# Side-chain swaps in a nanobody against a DUF3052 domain-containing protein

This site on a DUF3052 domain-containing protein posed a problem of mixed chemistry. Its nonpolar side chains lay among amides, hydroxyls and charges of both signs, spread over helices, strands and loops. A binder had to cover the greasy surface without stranding polar groups away from water or a partner.

Target sequence: MDNILKKLRYGEQERIAVLNAPEDFHDRITGLLPDVQIDTEVNARYLYEFMIAFTPGSADVEKLGPACIQNLSDDGKLWLAYPKGSSRRYKTDINRDRGWETVEETGFRRVSQVAIDDDWSALRFRNTKHIKSAKQNN

Starting nanobody sequence: QLQLVESGGGLVQAGGSMRLSCAASGSGTFEASGWHRQAPGKQRELVAIIVKKYTYYDDSVKGRFTISRDNTKNTVYLQMNSLKVEDTAVYYCARLADVDSGSYLYWGQGTQVTVSS

Co-folded model of the target and the binder:
């Protein structure tokens, strides 16, 4: 399995969502997963077990976070990618530590981070009901 | 058998208001609830979502539509104000439920909203 697929914990899903992705990332994933259906928009009738959305700024987080969550299967993998501070191509008002309040208000919490490439990192969000240390699952 | 029943649609003059309701018949905890719409010849599009206290609105309806929830009635609402002809569509409620064996996405049957000029 390619290193990026291992980093993102891809588990051989037959249909995934890859939203607002840079062309080179989309082409990379399509090439690595030729038999997988890759949706570039959320299919409203489908529950995804694997979703990655590229959120270059806080407005994108506010839009794409809830859109993903509406169609995320129970404990499905949700990744939100954001520009690295070291990126020379992207300026942003978010980073690893800031800009995720709207997603966290939905009851999801950051549980891991991976580097995608020179410009992008991704945060994994998980419903707090699946996190072992949570005291009250609201 | 959990079912969603939309109500409140119909004909309204441009500039008017209308409230849609989506009630669940059955027990279940809903993680997310939302409204989608489909105009003739168009794809279904997301209108609004509520997840816990957080709400999101499509730019085309922001400031005019309000999604809300009454957990005691297991109902989600869409208050639509300042309606435009462009809001004419079938509106669908979608709710993500957690049940014993996992998550399930439930859809209502749709309710027609027609805005006349």
């Amino acid at each position: 399995m390619d290193n990026i697929l291992k980093k993102l914990r891809y588990g051989e899903q037959e249909r995934i969502a890859v939203l607002n992705a840079p062309e080179d990332f989309h082409d990379r994933i399509t090439g690595l997963l030729p038999d997988v259906q890759i949706d570039t928009e959320v299919n409203a009738r489908y529950l995804y077990e694997f979703m990655i959305a590229f959120t270059p700024g806080s407005a994108d987080v506010e839009k794409l976070g809830p859109a993903c969550i509406q169609n995320l299967s129970d404990d499905g993998k949700l990744w939100l990618a954001y520009p690295k501070g070291s990126s020379r191509r992207y300026k942003t008002d978010i980073n690893r530590d800031r800009g995720w309040e709207t997603v966290e208000e939905t009851g999801f919490r950051r549980v891991s981070q991976v580097a995608i490439d020179d410009d992008w990192s991704a945060l994994r969000f998980r419903n707090t009901k699946h996190i072992k240390s949570a005291k009250q699952n609201n | 058998q959990l079912q969603l029943v939309e109500s409140g649609g119909g004909l309204v003059q441009a500039g008017g208001s209308m409230r849609l309701s989506c009630a669940a018949s059955g027990s279940g905890t809903f993680e997310a609830s939302g409204w989608h719409r489909q105009a003739p010849g168009k794809q279904r599009e997301l209108v609004a979502i509520i997840v816990k206290k957080y709400t999101y609105y499509d730019d085309s309806v922001k400031g005019r539509f309000t999604i809300s929830r009454d957990n005691t009635k297991n109902t989600v609402y869409l208050q639509m104000n300042s309606l435009k002809v462009e809001d004419t569509a079938v509106y669908y409620c979608a709710r993500l439920a957690d049940v014993d064996s996992g998550s399930y996405l439930y859809w209502g049957q749709g309710t027609q909203v027609t805005v006349s000029s």

All structures and binding outcomes described here were computed, not measured. Residues are numbered sequentially along each chain, not by an antibody scheme. Each variant was compared with the template, meaning the best design up to that point.

## I49A

In the starting template, I49 of the binder's CDR2 rested against P66 and Q70 on a target helix. Shortening it to alanine gave a variant that ranked far lower, with no reliably placed complex. The swap probably removed nonpolar bulk needed to reach the proline ring and the neighbouring glutamine.

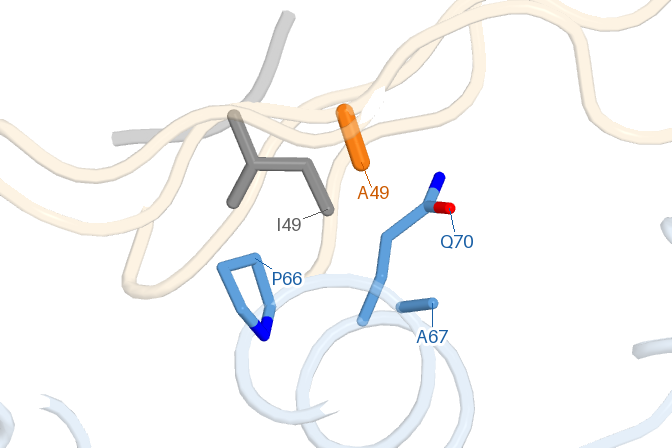
I49A near target P66, A67 and Q70, with the old side chain in gray, the new one in orange and target residues in blue. Only one of the repeated predictions is pictured each time, with dashes for its possible hydrogen bonds; only those that persist from model to model count as bonds in the text.

## S33K

Binder S33, in CDR1, only grazed target Q70 before it was swapped for lysine. The variant ranked far worse. Its binding geometry was uncertain, but a long, charged side chain may have found neither room nor an acidic partner there.

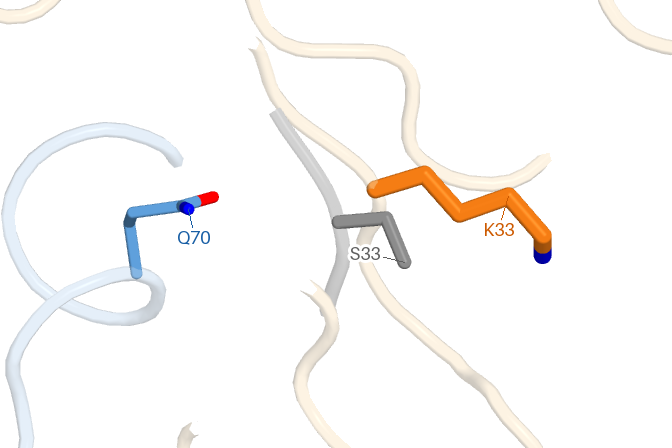
S33K shown with target Q70.

## L96Y

Tyrosine replaced L96, a binder CDR3 residue that lay against target L47. This design ranked far below the template and yielded no dependable model of the complex. A larger, rigid ring with a polar tip plausibly fitted poorly where leucine had met leucine.

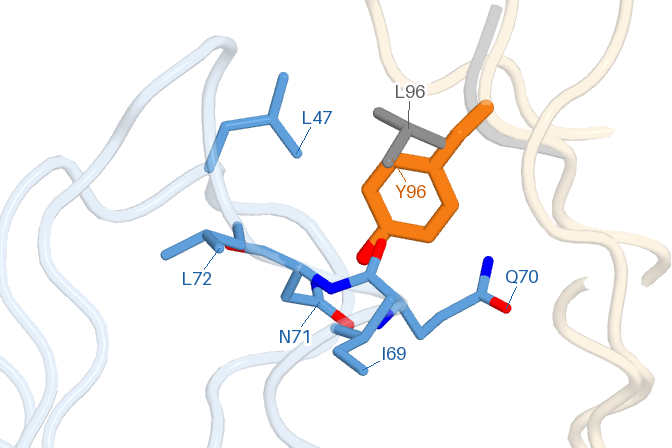
L96Y overlaid on the template's pose, with target L47 and I69 through L72.

## K52D

The binder's CDR2 residue K52 contacted target T106, and a swap to aspartate shortened it and reversed its charge. The result ranked far lower. No new contacts could be trusted, although lost packing by the lysine stem or repulsion from nearby target E105 could have contributed.

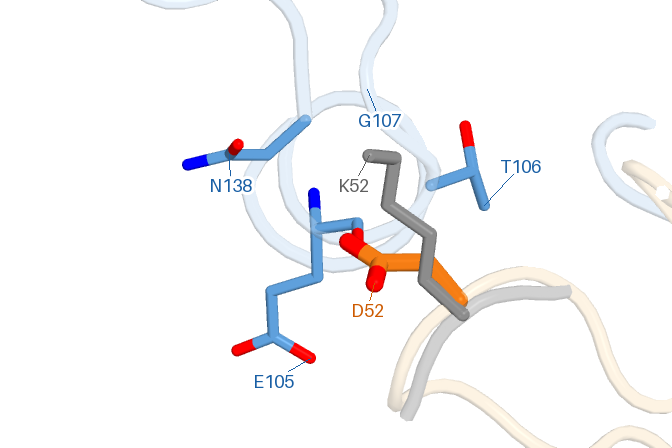
K52D overlaid on the template's pose, with target E105, T106 and G107.

## A32Q

A32, in the binder's CDR1, sat against target Q70. With glutamine in its place, the design ranked far worse and could not be positioned with confidence. Alanine may have allowed a close approach to the helix that the longer amide obstructed.

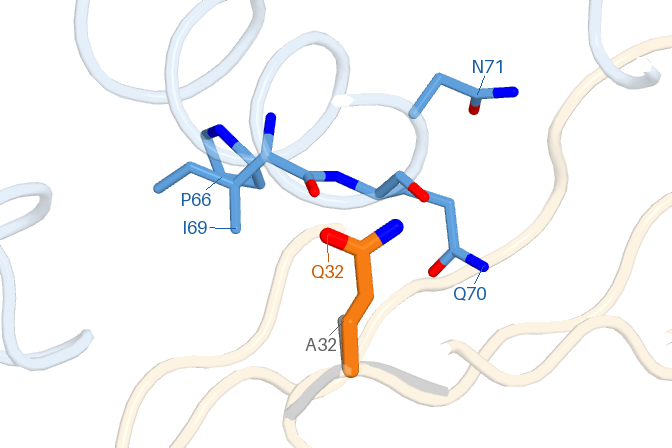
A32Q superimposed on the template's pose, beside target P66, I69, Q70 and N71.

## L105H

Binder L105, in CDR3, leaned on target loop residues R45 and L47 and was swapped for histidine. This variant ranked far lower, and its contacts remained unresolved. The polar imidazole was probably a poor substitute for leucine against a nonpolar side chain and an arginine stem.

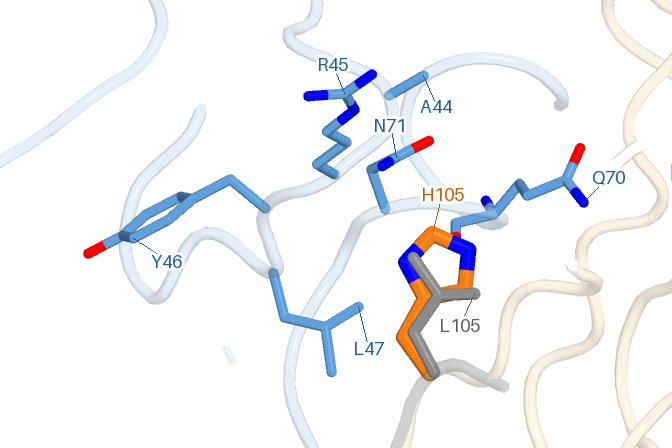
L105H with target A44 through L47, Q70 and N71.

## S33L

Leucine was placed at binder position 33, where serine had made only marginal contact with target Q70. The variant ranked far worse, without a credible bound arrangement. Since charged lysine and nonpolar leucine had fared alike, added size or loss of the serine hydroxyl seemed a likelier cause than charge.

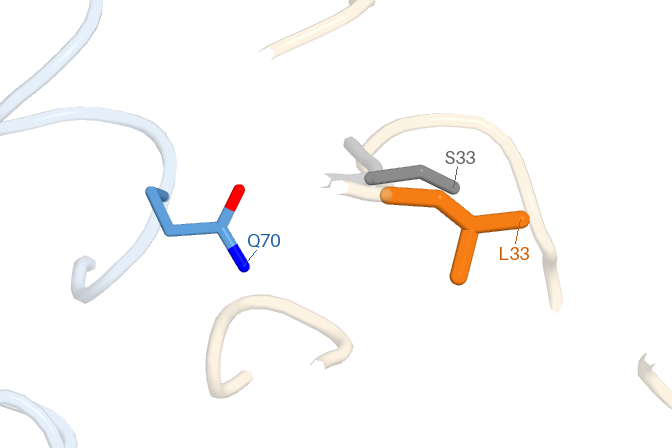
S33L overlaid on the template's pose, next to target Q70.

## L96I

Binder L96, the CDR3 partner of target L47, was swapped for its isomer isoleucine. The design ranked far lower, and its placement on the target was uncertain. Isoleucine preserved size and hydrophobicity but branched closer to the backbone. Together with the tyrosine result, this suggested that the position depended on leucine's particular shape.

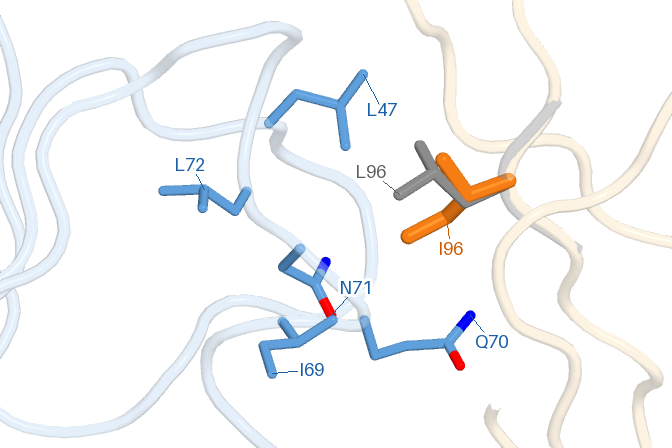
L96I superimposed on the template's pose, with target L47 and I69 through L72.

## S103W

In the binder's CDR3, S103 touched target D74. A variant carrying tryptophan there ranked worse than the template. No reliable complex emerged, but the large indole may have lacked room in these surroundings.

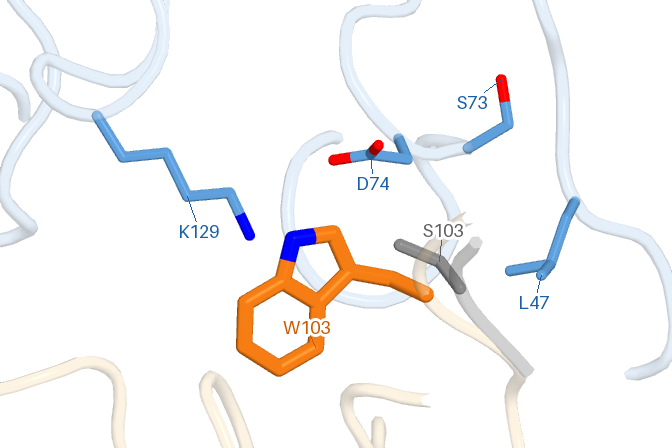
S103W overlaid on the template's pose, near target L47, S73, D74 and K129.

## G102D

The adjacent binder residue, G102, just brushed target D74 and was changed to aspartate. This swap ranked far lower, so the starting design remained the template. With no trustworthy geometry, the cause stayed open: the new carboxylate may have repelled D74, or CDR3 may have needed glycine's backbone freedom.

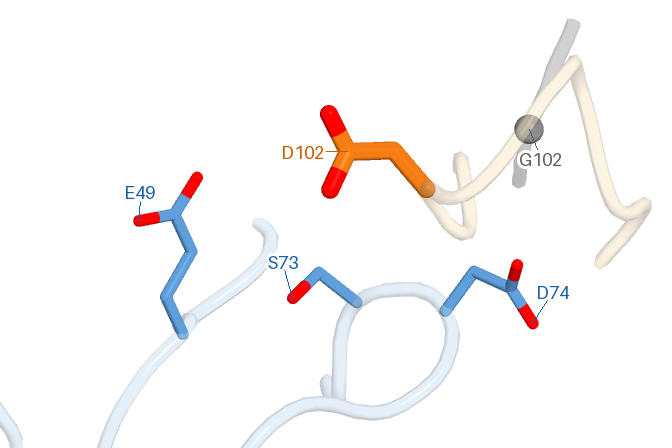
G102D with target E49, S73 and D74.

## Y54T

Binder Y54, in CDR2, hydrogen-bonded to the backbone of target E62 and lay against P66, T102 and T106. The threonine variant ranked higher and became the template.

T54 hydrogen-bonded to the backbone of target T102 instead and stayed in contact with T102 and T106, while binder I49 gained a contact with target A67. The shorter side chain may have let CDR2 settle more closely against the helices while still supplying a hydroxyl.

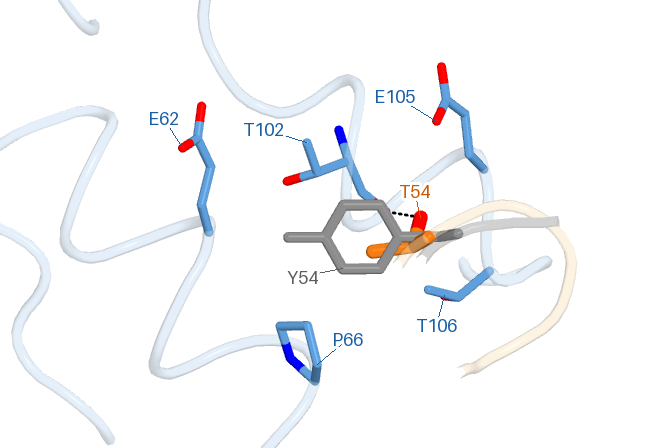
Y54T among target E62, P66, T102, E105 and T106.

## S103W with Y54T

On the template carrying T54, tryptophan again replaced binder S103, the neighbour of target D74. The variant ranked far worse and was not kept. Its contacts could not be assigned, but the change in CDR2 had apparently done nothing to accommodate an indole in CDR3.

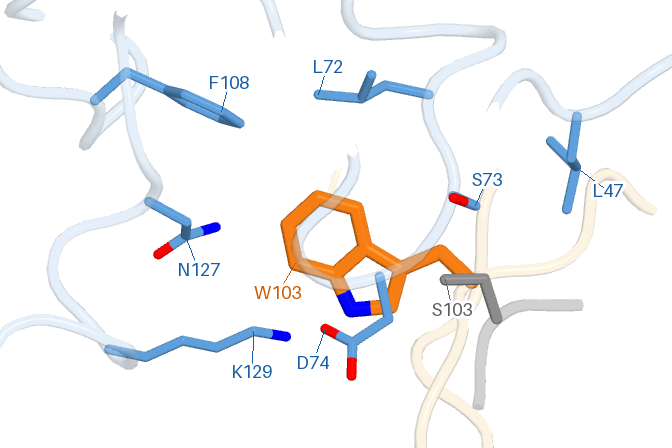
S103W overlaid on the Y54T template's pose, with target residues including S73, D74, F108, N127 and K129.

## E31I

E31, in the binder's CDR1, formed a hydrogen bond with target N127 and a salt bridge with K129. Swapping it for isoleucine produced a design that ranked far higher, and the swap was carried forward with Y54T.

I31 lost those polar bonds and only skimmed target I69 and K129, while binder L96 gained contact with target Q70. These contacts did not readily explain so large a gain. One possibility was that the glutamate cost more to strip of water than its bonds repaid, particularly as binder D98 also paired with K129.

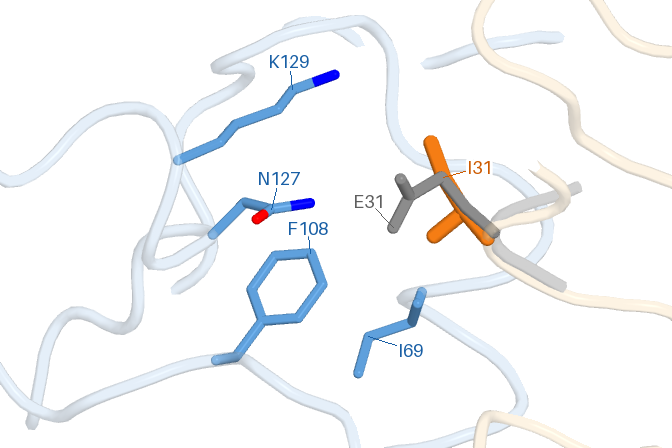
E31I with target I69, F108, N127 and K129.

## S103W with Y54T and E31I

Binder S103 still touched target D74 when it was swapped for tryptophan on the template carrying T54 and I31. This variant ranked better and became the new template.

W103 spread across target S73, D74, F108 and N127, although the contact between binder L96 and target Q70 was lost. This template differed from the previous one only by E31I, which tied the reversal to that swap. Because binder E31 had engaged target N127, its removal plausibly freed that surface for the indole.

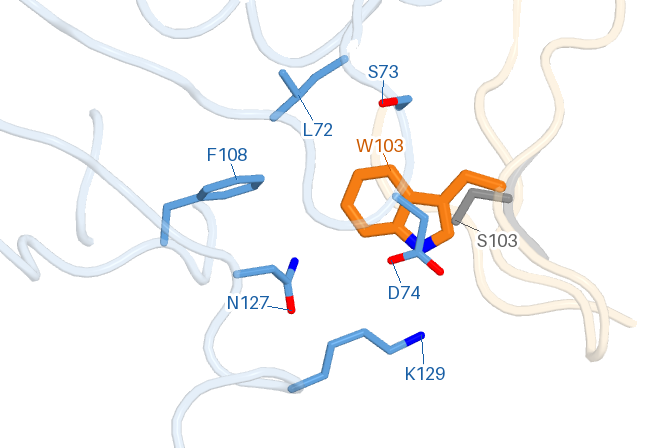
S103W on the template carrying Y54T and E31I, with target L72, S73, D74, F108, N127 and K129.

## K52S

Serine replaced binder K52, which by then contacted target T106 and G107. The variant ranked about the same, and the template kept its lysine.

S52 stayed against T106 and hydrogen-bonded to the backbone of target E105, perhaps offsetting the lost G107 contact. Neither length nor positive charge appeared essential here. That pointed to negative charge as aspartate's liability, although K52D had been tested on a different template.

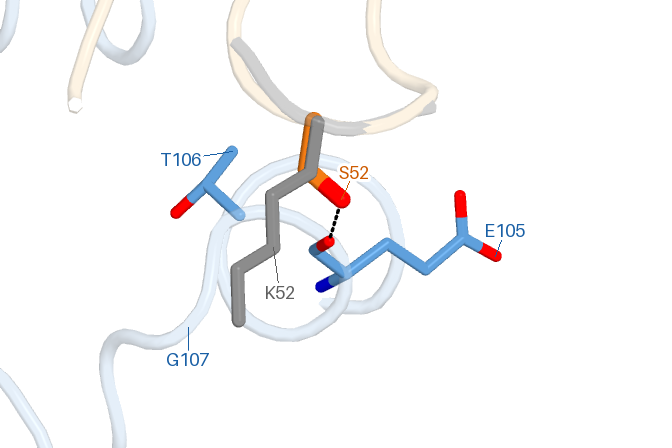
K52S beside target E105, T106 and G107.

## The design combining E31I, Y54T and S103W

The best design overall carried E31I, Y54T and S103W. It ranked far higher than the start, and its interface was predicted with confidence.

Final nanobody sequence: QLQLVESGGGLVQAGGSMRLSCAASGSGTFIASGWHRQAPGKQRELVAIIVKKTTYYDDSVKGRFTISRDNTKNTVYLQMNSLKVEDTAVYYCARLADVDSGWYLYWGQGTQVTVSS

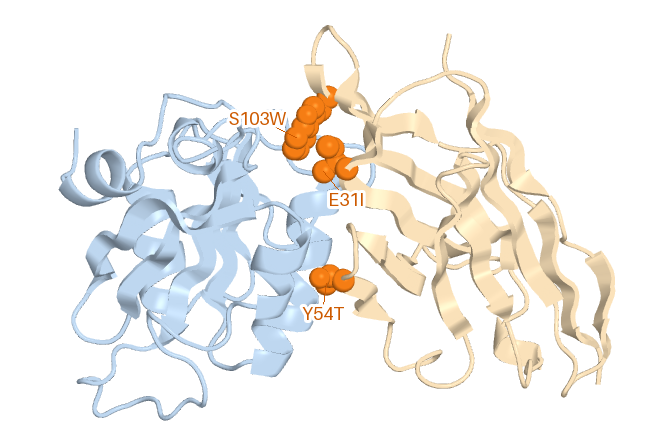
The whole final complex, with the target in pale blue, the binder in pale orange and side chains that differ from the start as orange spheres.

## What the predictions favored

At the centre of the site, the predictions favored closely fitted nonpolar side chains: binder I49 against target P66 and A67, L96 against L47, and L105 against R45 and L47. Near target Q70, which hydrogen-bonded to the backbone of binder A94, they favored small residues at binder positions 32 and 33. Binder V51, Y56 and W107 added packing, and D98 kept a salt bridge with target K129, but none of these was varied.

Around target T102 and T106, a compact, hydrogen-bonding threonine was preferred to tyrosine at binder position 54, while position 52 accepted lysine or serine. Near target F108 and N127, the favored combination was isoleucine at binder position 31 with tryptophan at 103. The tryptophan helped only once E31 had been replaced, so a swap's value depended on the template that received it.

The changes to avoid in the binder, by these predictions, were trimming I49, reshaping L96, making L105 polar, enlarging A32 or S33, pairing W103 with E31, and placing aspartate at 52 or 102 near the target's own acidic residues.